The target is the EIIB type-1 domain of the PTS system beta-glucoside-specific EIIBCA component from Bacillus subtilis.

Target sequence: MDYDKLSKDILQLVGGEENVQRVIHCMTRLRFNLHDNAKADRSQLEQLPGVMGTNISGEQFQIIIGNDVPKVYQAIVRHSNLSDEK

Starting minibinder: NDDEEAEYLAEDIFDIVLIKVRSGELSKEEAKKILKVFRKIATKKNPKLRKFFDELDELFEKLAQ

In silico complex, binder last:
Amino acid sequence: MDYDKLSKDILQLVGGEENVQRVIHCMTRLRFNLHDNAKADRSQLEQLPGVMGTNISGEQFQIIIGNDVPKVYQAIVRHSNLSDEK
Amino acid sequence: NDDEEAEYLAEDIFDIVLIKVRSGELSKEEAKKILKVFRKIATKKNPKLRKFFDELDELFEKLAQ
Repeated sequence: MDYDKLSKDILQLVGGEENVQRVIHCMTRLRFNLHDNAKADRSQLEQLPGVMGTNISGEQFQIIIGNDVPKVYQAIVRHSNLSDEK
Repeated sequence: NDDEEAEYLAEDIFDIVLIKVRSGELSKEEAKKILKVFRKIATKKNPKLRKFFDELDELFEKLAQ
């Protein structure tokens, strides 16, 4: 799996890096605080290879990746100005 | 926040079980039995989680198809 390509596609489809206030991950999911959840293209995100689905819980926008989530998260941080936070 | 940590753990377990169903390691029926037992234990300890588990079950049905 090309984590660099996947991470760039994810950043674009959540509305761009400028739409991301914060990103963290758990064992299986990326968890975004987005400035505007409506900018996220859930249909296209769910079509990406390595994305099992999306979910919104409260205000948190979630992308379900599975076991590779740490690698995808690291690629997101690598290709952005976002902080590595927990 | 113990409730938030319990929710994250429950999501992780559901997602791992979902991964195993999609890979063929578990049947959908086996997975539902496992998740039902997990829900019973977790909600007995924390009844506030019942609505959260309802949402997880709906998501599982959608994604396990």

Nothing here is measured in a lab: every structure and every outcome is a computer prediction.

## Mutant 1

What happens when Y8W+D12E enlarges two side chains on the binder's first helix? The pair is predicted to strengthen binding slightly. Y8 lies against the target's R31 and hydrogen-bonds to its Q60; the broader W8 gives up that bond but covers target I24, C26 and R31. The longer E12 trades a hydrogen bond to target T28 for one to the backbone of M27, and also reaches C26. Binder R22 gains a bond to the backbone of target M52. Either replacement could be responsible, and both are carried forward.

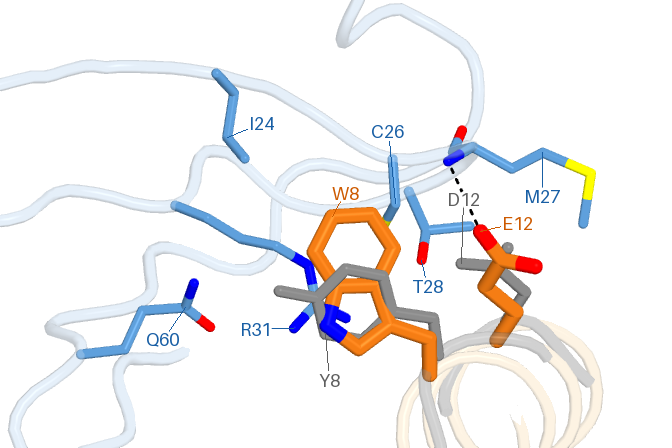
Y8W+D12E near target I24, C26, M27, T28, R31 and Q60, with old side chains gray, new ones orange and target residues blue. Throughout, dashed lines are the polar contacts of just the one model drawn; the text counts only contacts that most of the models share.

## Mutant 2

Suppose E12D+L59Q shortens that acid again and makes a third-helix leucine polar. What follows? This mutant is expected to be a weaker binder. D12 still touches target M27 but loses its backbone bond and the contact with C26. Q59 stays against target N55 and adds a hydrogen bond to R29, while binder D15, R22 and L63 each give up a contact. One new bond apparently does not cover those losses.

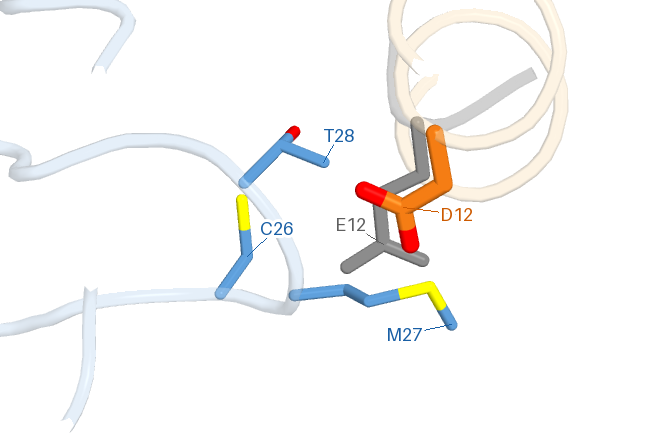
E12D beside target C26, M27 and T28.

## Mutant 3

How does the first helix take W8Q+R22G? The replacements are predicted to weaken binding. Of the target residues under the tryptophan, Q8 retains only C26, and G22, with no side chain, lets go of target M52. Glycine also tends to loosen helices, so both lost packing and a less stable fold may contribute.

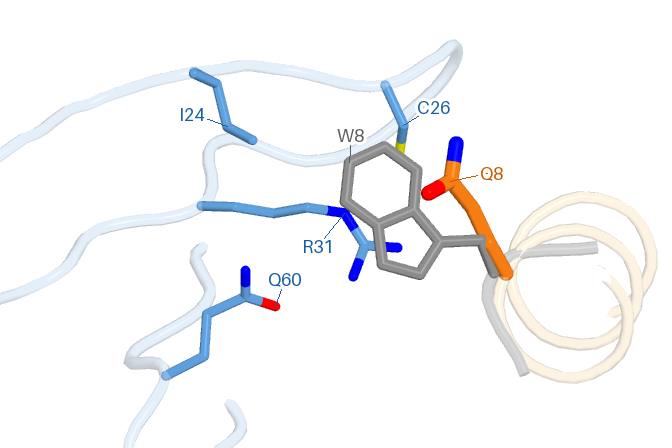
W8Q with target I24, C26, R31 and Q60.

## Mutant 4

What if E11Q+D15W removes two negative charges from the first helix? The result is expected to be a far weaker binder. In the best design so far, E11 forms salt bridges with target R29 and R31, while D15 pairs with R29 and hydrogen-bonds to T28. The mutant has no reliable placement on the target, so its contacts cannot be read. Lost charge pairing and the bulk of tryptophan are both plausible causes.

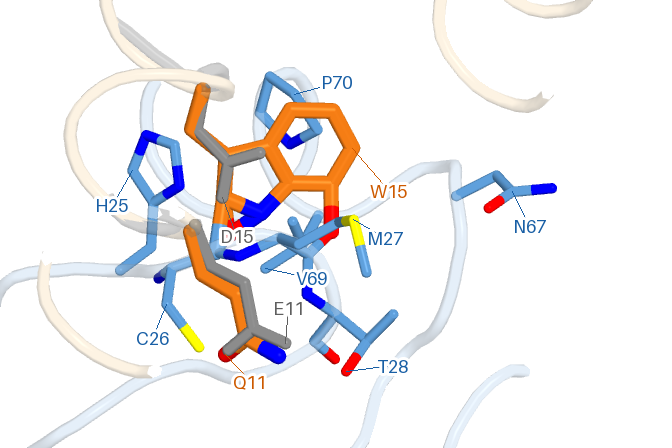
E11Q+D15W, with the old binder laid onto the new pose, near target H25, C26, M27, T28 and N67.

## Mutant 5

Where does W8Y+I16M+R22V, all on the first helix, leave us? With what is expected to be a weaker binder. Y8 keeps target R31 but misses I24 and C26. V22 touches target M52 without arginine's hydrogen bond, and M16 makes no lasting contact where I16 grazes target M27. Binder E12 also loses its backbone bond to M27. The smaller footprint fits the outcome, though no single replacement can be blamed.

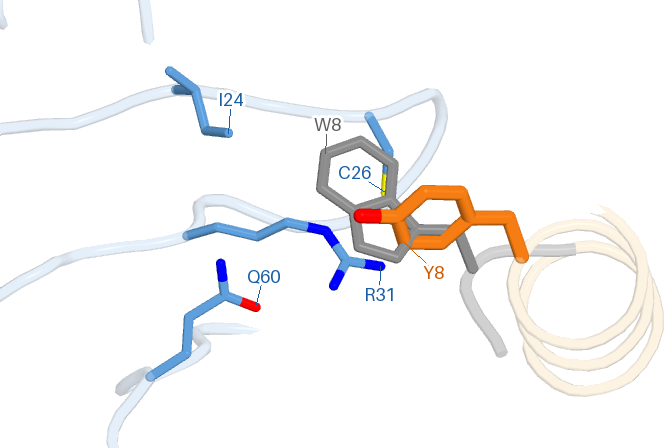
W8Y beside target I24, C26, R31 and Q60.

## Mutant 6

What about W8Q+R22V, which repeats mutant 3 with valine in place of glycine? It too is predicted to weaken binding. V22 preserves packing against target M52, but Q8 only brushes target C26 and R31, and binder E12 comes away from M27. Restoring a side chain at 22 is not enough, which suggests that the broad ring at 8 matters.

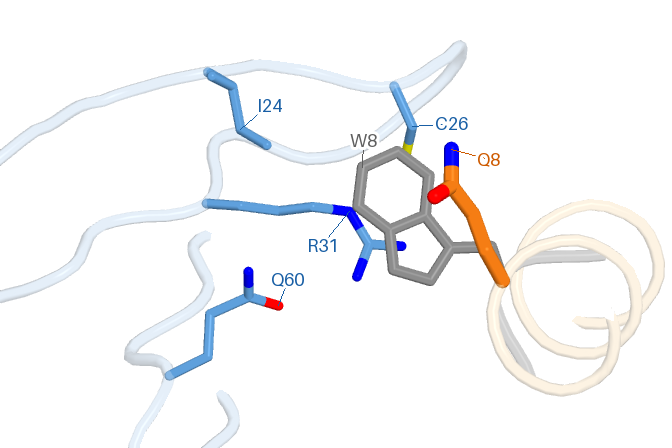
W8Q among target I24, C26, R31 and Q60.

## Mutant 7

E11Q+E12I+L59Y neutralizes two first-helix acids and puts a ring on the third helix. Which way does it go? It is predicted to weaken binding. Q11 exchanges salt bridges to target R29 and R31 for a hydrogen bond to R31. I12 still lies against target C26 and M27, but its side chain cannot hydrogen-bond. Y59 adds contact with target I64 and a bond to the T54 backbone, gains that seem too small to offset the missing acids.

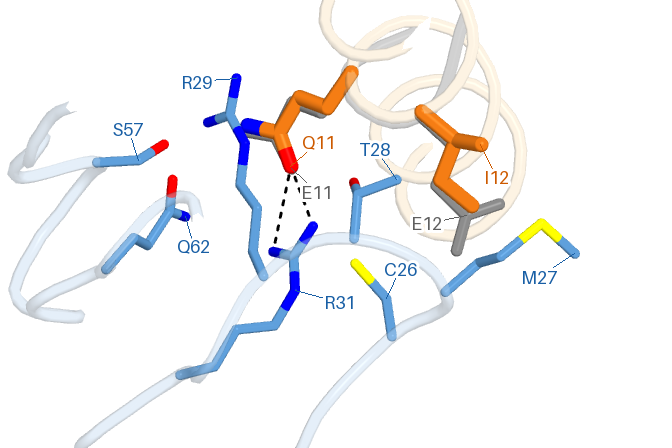
E11Q+E12I with target C26, M27, T28, R29 and R31.

## Mutant 8

And if that tyrosine has a different partner, in R22I+L59Y? This mutant is expected to be a much weaker binder. R22 and L59 normally meet target M52 and N55, but no trustworthy bound arrangement emerges once both are replaced. Y59 still allows one in mutant 7, as do glycine and valine at 22, so the trouble may lie with isoleucine or with the combination.

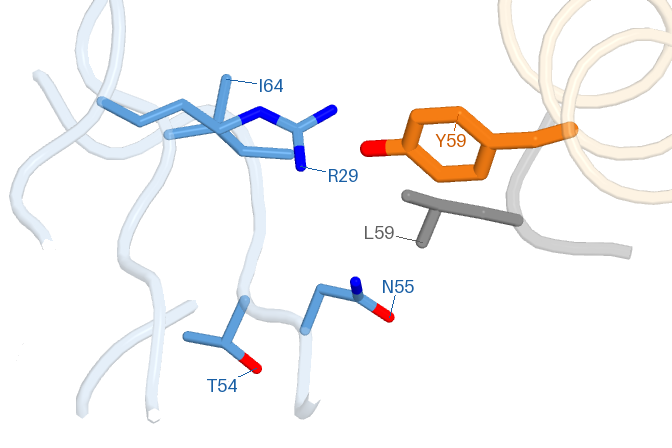
L59Y near target R29, T54, N55 and I64.

## Mutant 9

What do an aromatic ring and a positive charge do in E12Y+L59K? Together they are predicted to weaken binding. Y12 rests on target M27 and T28 without glutamate's backbone bond, while K59 keeps leucine's contact with target N55. The binder shifts, and its W8 loses target C26 and R31. A bulky residue at 12 may displace its neighbor one turn away, although the lysine could also contribute.

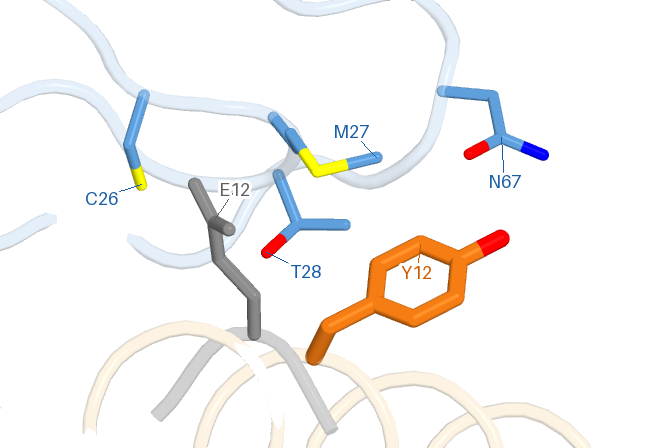
E12Y beside target C26, M27, T28 and N67.

## Mutant 10

How does E11D+I16M fare, keeping an acid and a nonpolar residue on the first helix? It is predicted to leave binding about the same. The shorter D11 still forms salt bridges with target R29 and R31, suggesting that charge counts for more than length here. M16 sits more fully against target M27, while binder E12 loses its C26 contact and its M27 backbone bond. Neither replacement is kept.

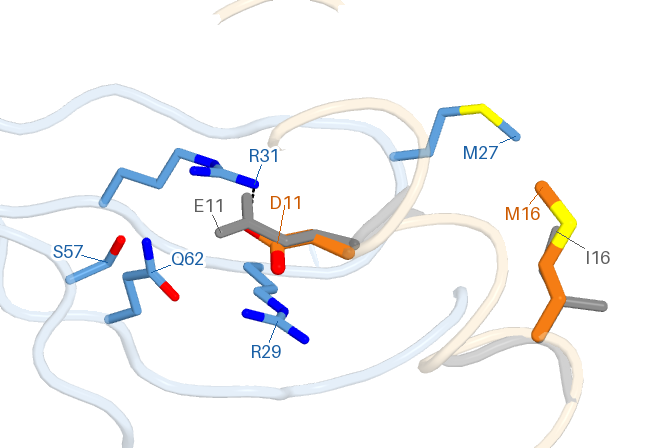
E11D+I16M with target M27, R29, R31, S57 and Q62.

## Mutant 11

What should we expect from W8D+E12D+V17I, again on the first helix? The trio is predicted to weaken binding. D8 gains a salt bridge to target R31 but gives up all of the tryptophan's packing. D12 bonds to target T28 instead of the M27 backbone, binder R22 leaves target M52, and position 17 remains off the interface. Charge pairing at 8 appears a poor substitute for a wide nonpolar surface.

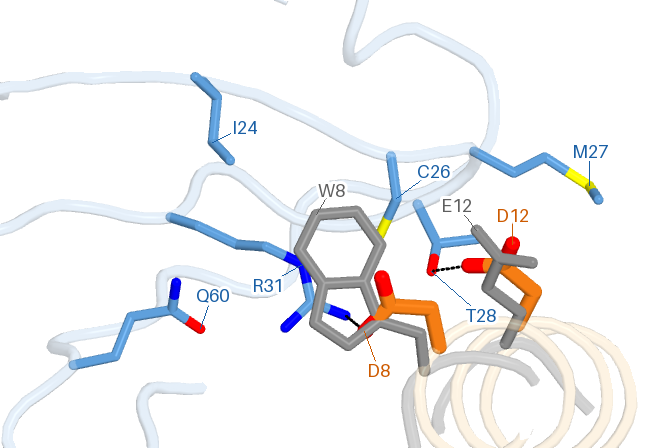
W8D+E12D near target I24, C26, M27, T28, R31 and Q60.

## Mutant 12

What if the shorter acid comes with a second-helix replacement, as E12D+K32R? Predicted binding is essentially unchanged, and the pair is not kept. D12 again bonds to target T28, binder R22 again leaves M52, and neither residue at 32 engages the target. Aspartate at 12 thus looks tolerable, which points toward L59Q in mutant 2 and W8D in mutant 11 as the likelier costs.

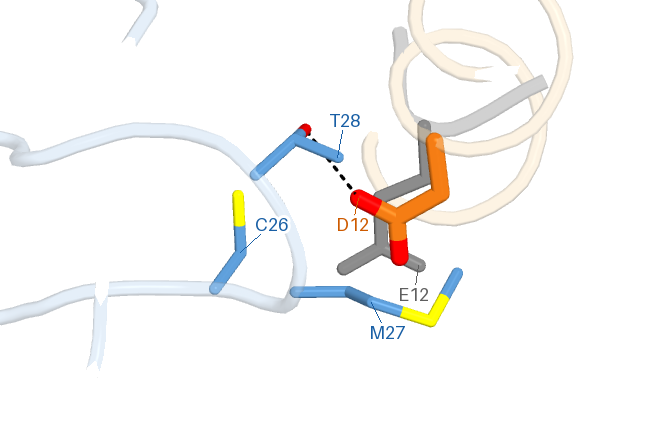
E12D with target C26, M27 and T28.

## Mutant 13

A6L+F14S enlarges one first-helix side chain and shrinks another. What is the effect? It is predicted to weaken binding greatly. A6 has no stable target contact and F14 only skims target R29, yet the mutant cannot be placed with any certainty. The contacts do not explain this. One possibility is that the replacements disturb the binder's own packing, which holds the first helix in position.

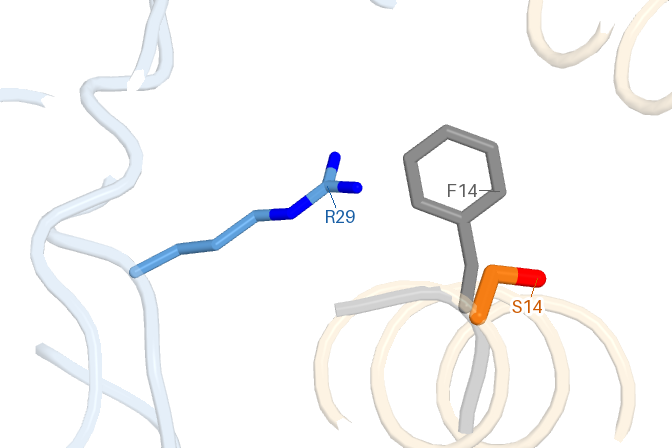
F14S beside target R29.

## Mutant 14

What happens with two glutamines, E11Q+D15Q? The mutant is expected to be a far weaker binder. The acids that pair with target R29 and R31 are gone, and no dependable pose remains. Glutamine is much smaller than tryptophan, so bulk alone is unlikely to explain mutant 4. Since mutant 7 holds a pose with Q11, the further loss of D15 looks especially costly.

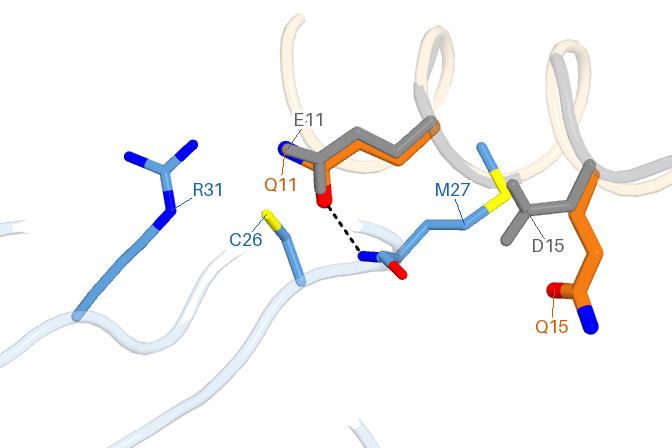
E11Q+D15Q, with the old binder laid onto the new pose, near target C26, M27 and R31.

## Mutant 15

E4T+E25K+F38L alters the first helix, the following loop and the second helix. What comes of it? The combination is predicted to strengthen binding greatly. None of these positions has a lasting target contact, before or after. Elsewhere, binder D15 gains packing against target I64, and E11 loses its salt bridge to target R29, which hardly explains so large an effect. Altered helix packing or a less negative overall charge might. All three replacements join the best design so far.

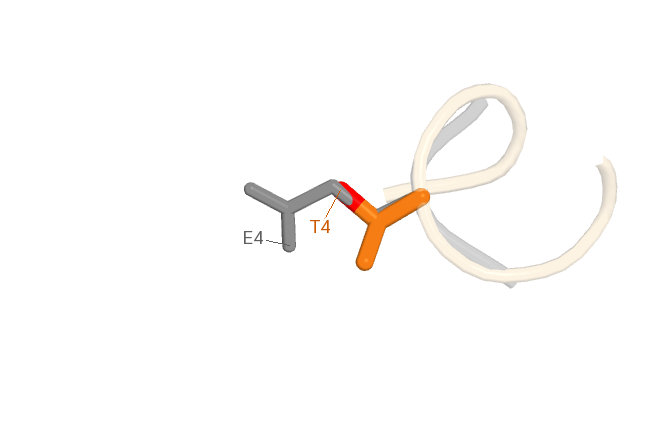
E4T, with no target residue close enough to be drawn.

## Mutant 16

On this new background, what does W8Y+D15T do? It is predicted to weaken binding sharply. Y8 again keeps only target R31. T15 preserves the hydrogen bond to target T28 but loses the R29 salt bridge and the packing against R29 and I64. Binder E11 regains its bridge to R29 and E12 finds bonds to T28, without rescuing the mutant. A hydrogen bond alone seems insufficient at 15, though the smaller ring may share the blame.

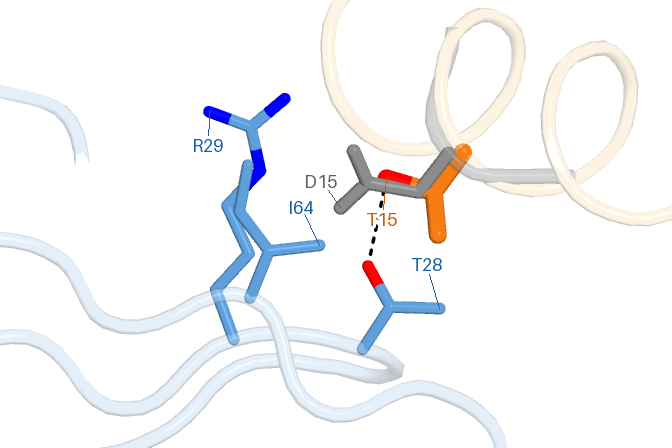
D15T with target T28, R29 and I64.

## Mutant 17

How about E29G+V37I, both in the binder's second helix? This mutant is expected to bind about as well as the best design so far. Neither position engages the target with its old or new residue, and the interface contacts stay as they are. The replacements are left behind.

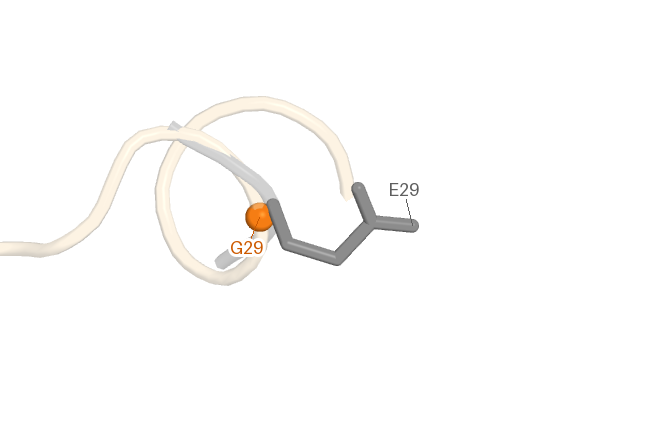
E29G on the binder, with no target residue near enough to show.

## Mutant 18

What if I34K+L59Q makes a residue polar on each of the second and third helices? The outcome is expected to be a weaker binder. Position 34 stays clear of the target. Q59 adds hydrogen bonds to target R29 and N55, but binder D15, R22 and L63 lose their packing against target I64, M52 and G53, respectively. As in mutant 2, glutamine at 59 comes with extra bonding and an apparently poorer fit elsewhere.

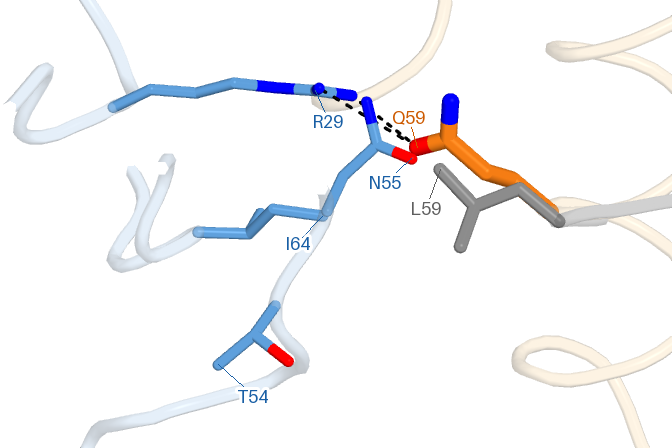
L59Q beside target R29, T54, N55 and I64.

## Mutant 19

And if the same lysine accompanies another third-helix replacement, in I34K+K62R? This pair is predicted to strengthen binding. Like K62, R62 pairs with target E46 and sits near the like-charged R42, but it also hydrogen-bonds to the backbone of target T54. Binder E11 recovers its bridge to target R29, while L18 leaves target M52. Arginine's branched tip can serve several partners, a plausible source of the gain, although K34 may act from outside the interface. Both are kept.

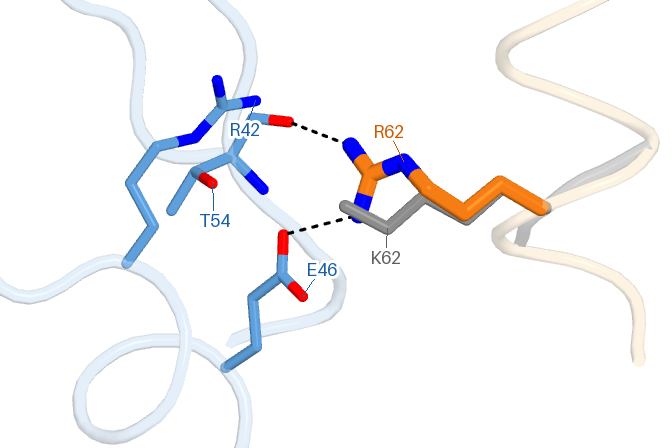
K62R with target R42, E46 and T54.

## The resulting design

The best design overall carries E4T+Y8W+D12E+E25K+I34K+F38L+K62R. Its interface is modelled with confidence, and it is expected to be a far stronger binder than the starting design.

Final sequence: NDDTEAEWLAEEIFDIVLIKVRSGKLSKEEAKKKLKVLRKIATKKNPKLRKFFDELDELFERLAQ

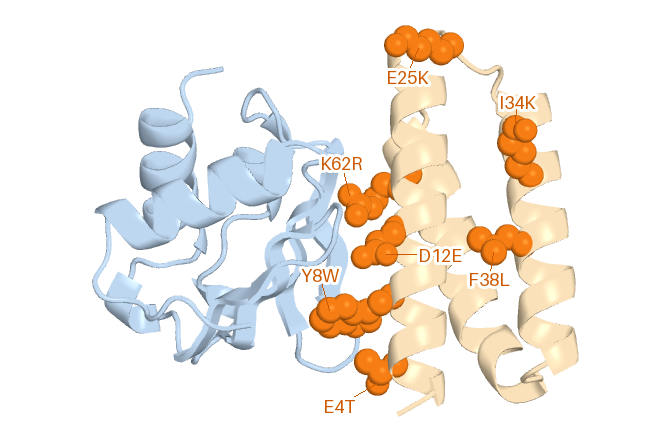
The whole final complex, with the target pale blue, the binder pale orange and side chains that differ from the start as orange spheres.

## What does this target want?

The predictions favor acids at binder positions 11 and 15, facing target R29 and R31. Either glutamate or aspartate appears to serve at 11, while every mutant that replaces D15 is predicted to bind far more weakly, always with a second replacement present. They also favor tryptophan at 8, spread over target I24, C26 and R31, and an acid at 12 that can hydrogen-bond to the target loop holding M27 and T28.

Farther along, the favored design places I19 and R22 against target M52, leucines at 59 and 63 against target N55 and G53, and arginine at 62 by target E46 and T54. Positions outside the interface deserve attention too, since the largest predicted gain comes from E4T+E25K+F38L as a group.

The predictions argue against neutralizing the central acids, shrinking W8, or trading L59 for a polar or aromatic residue, even when that adds a hydrogen bond. They also urge care with binder A6 and F14, which may support the fold while having little or no contact with the target.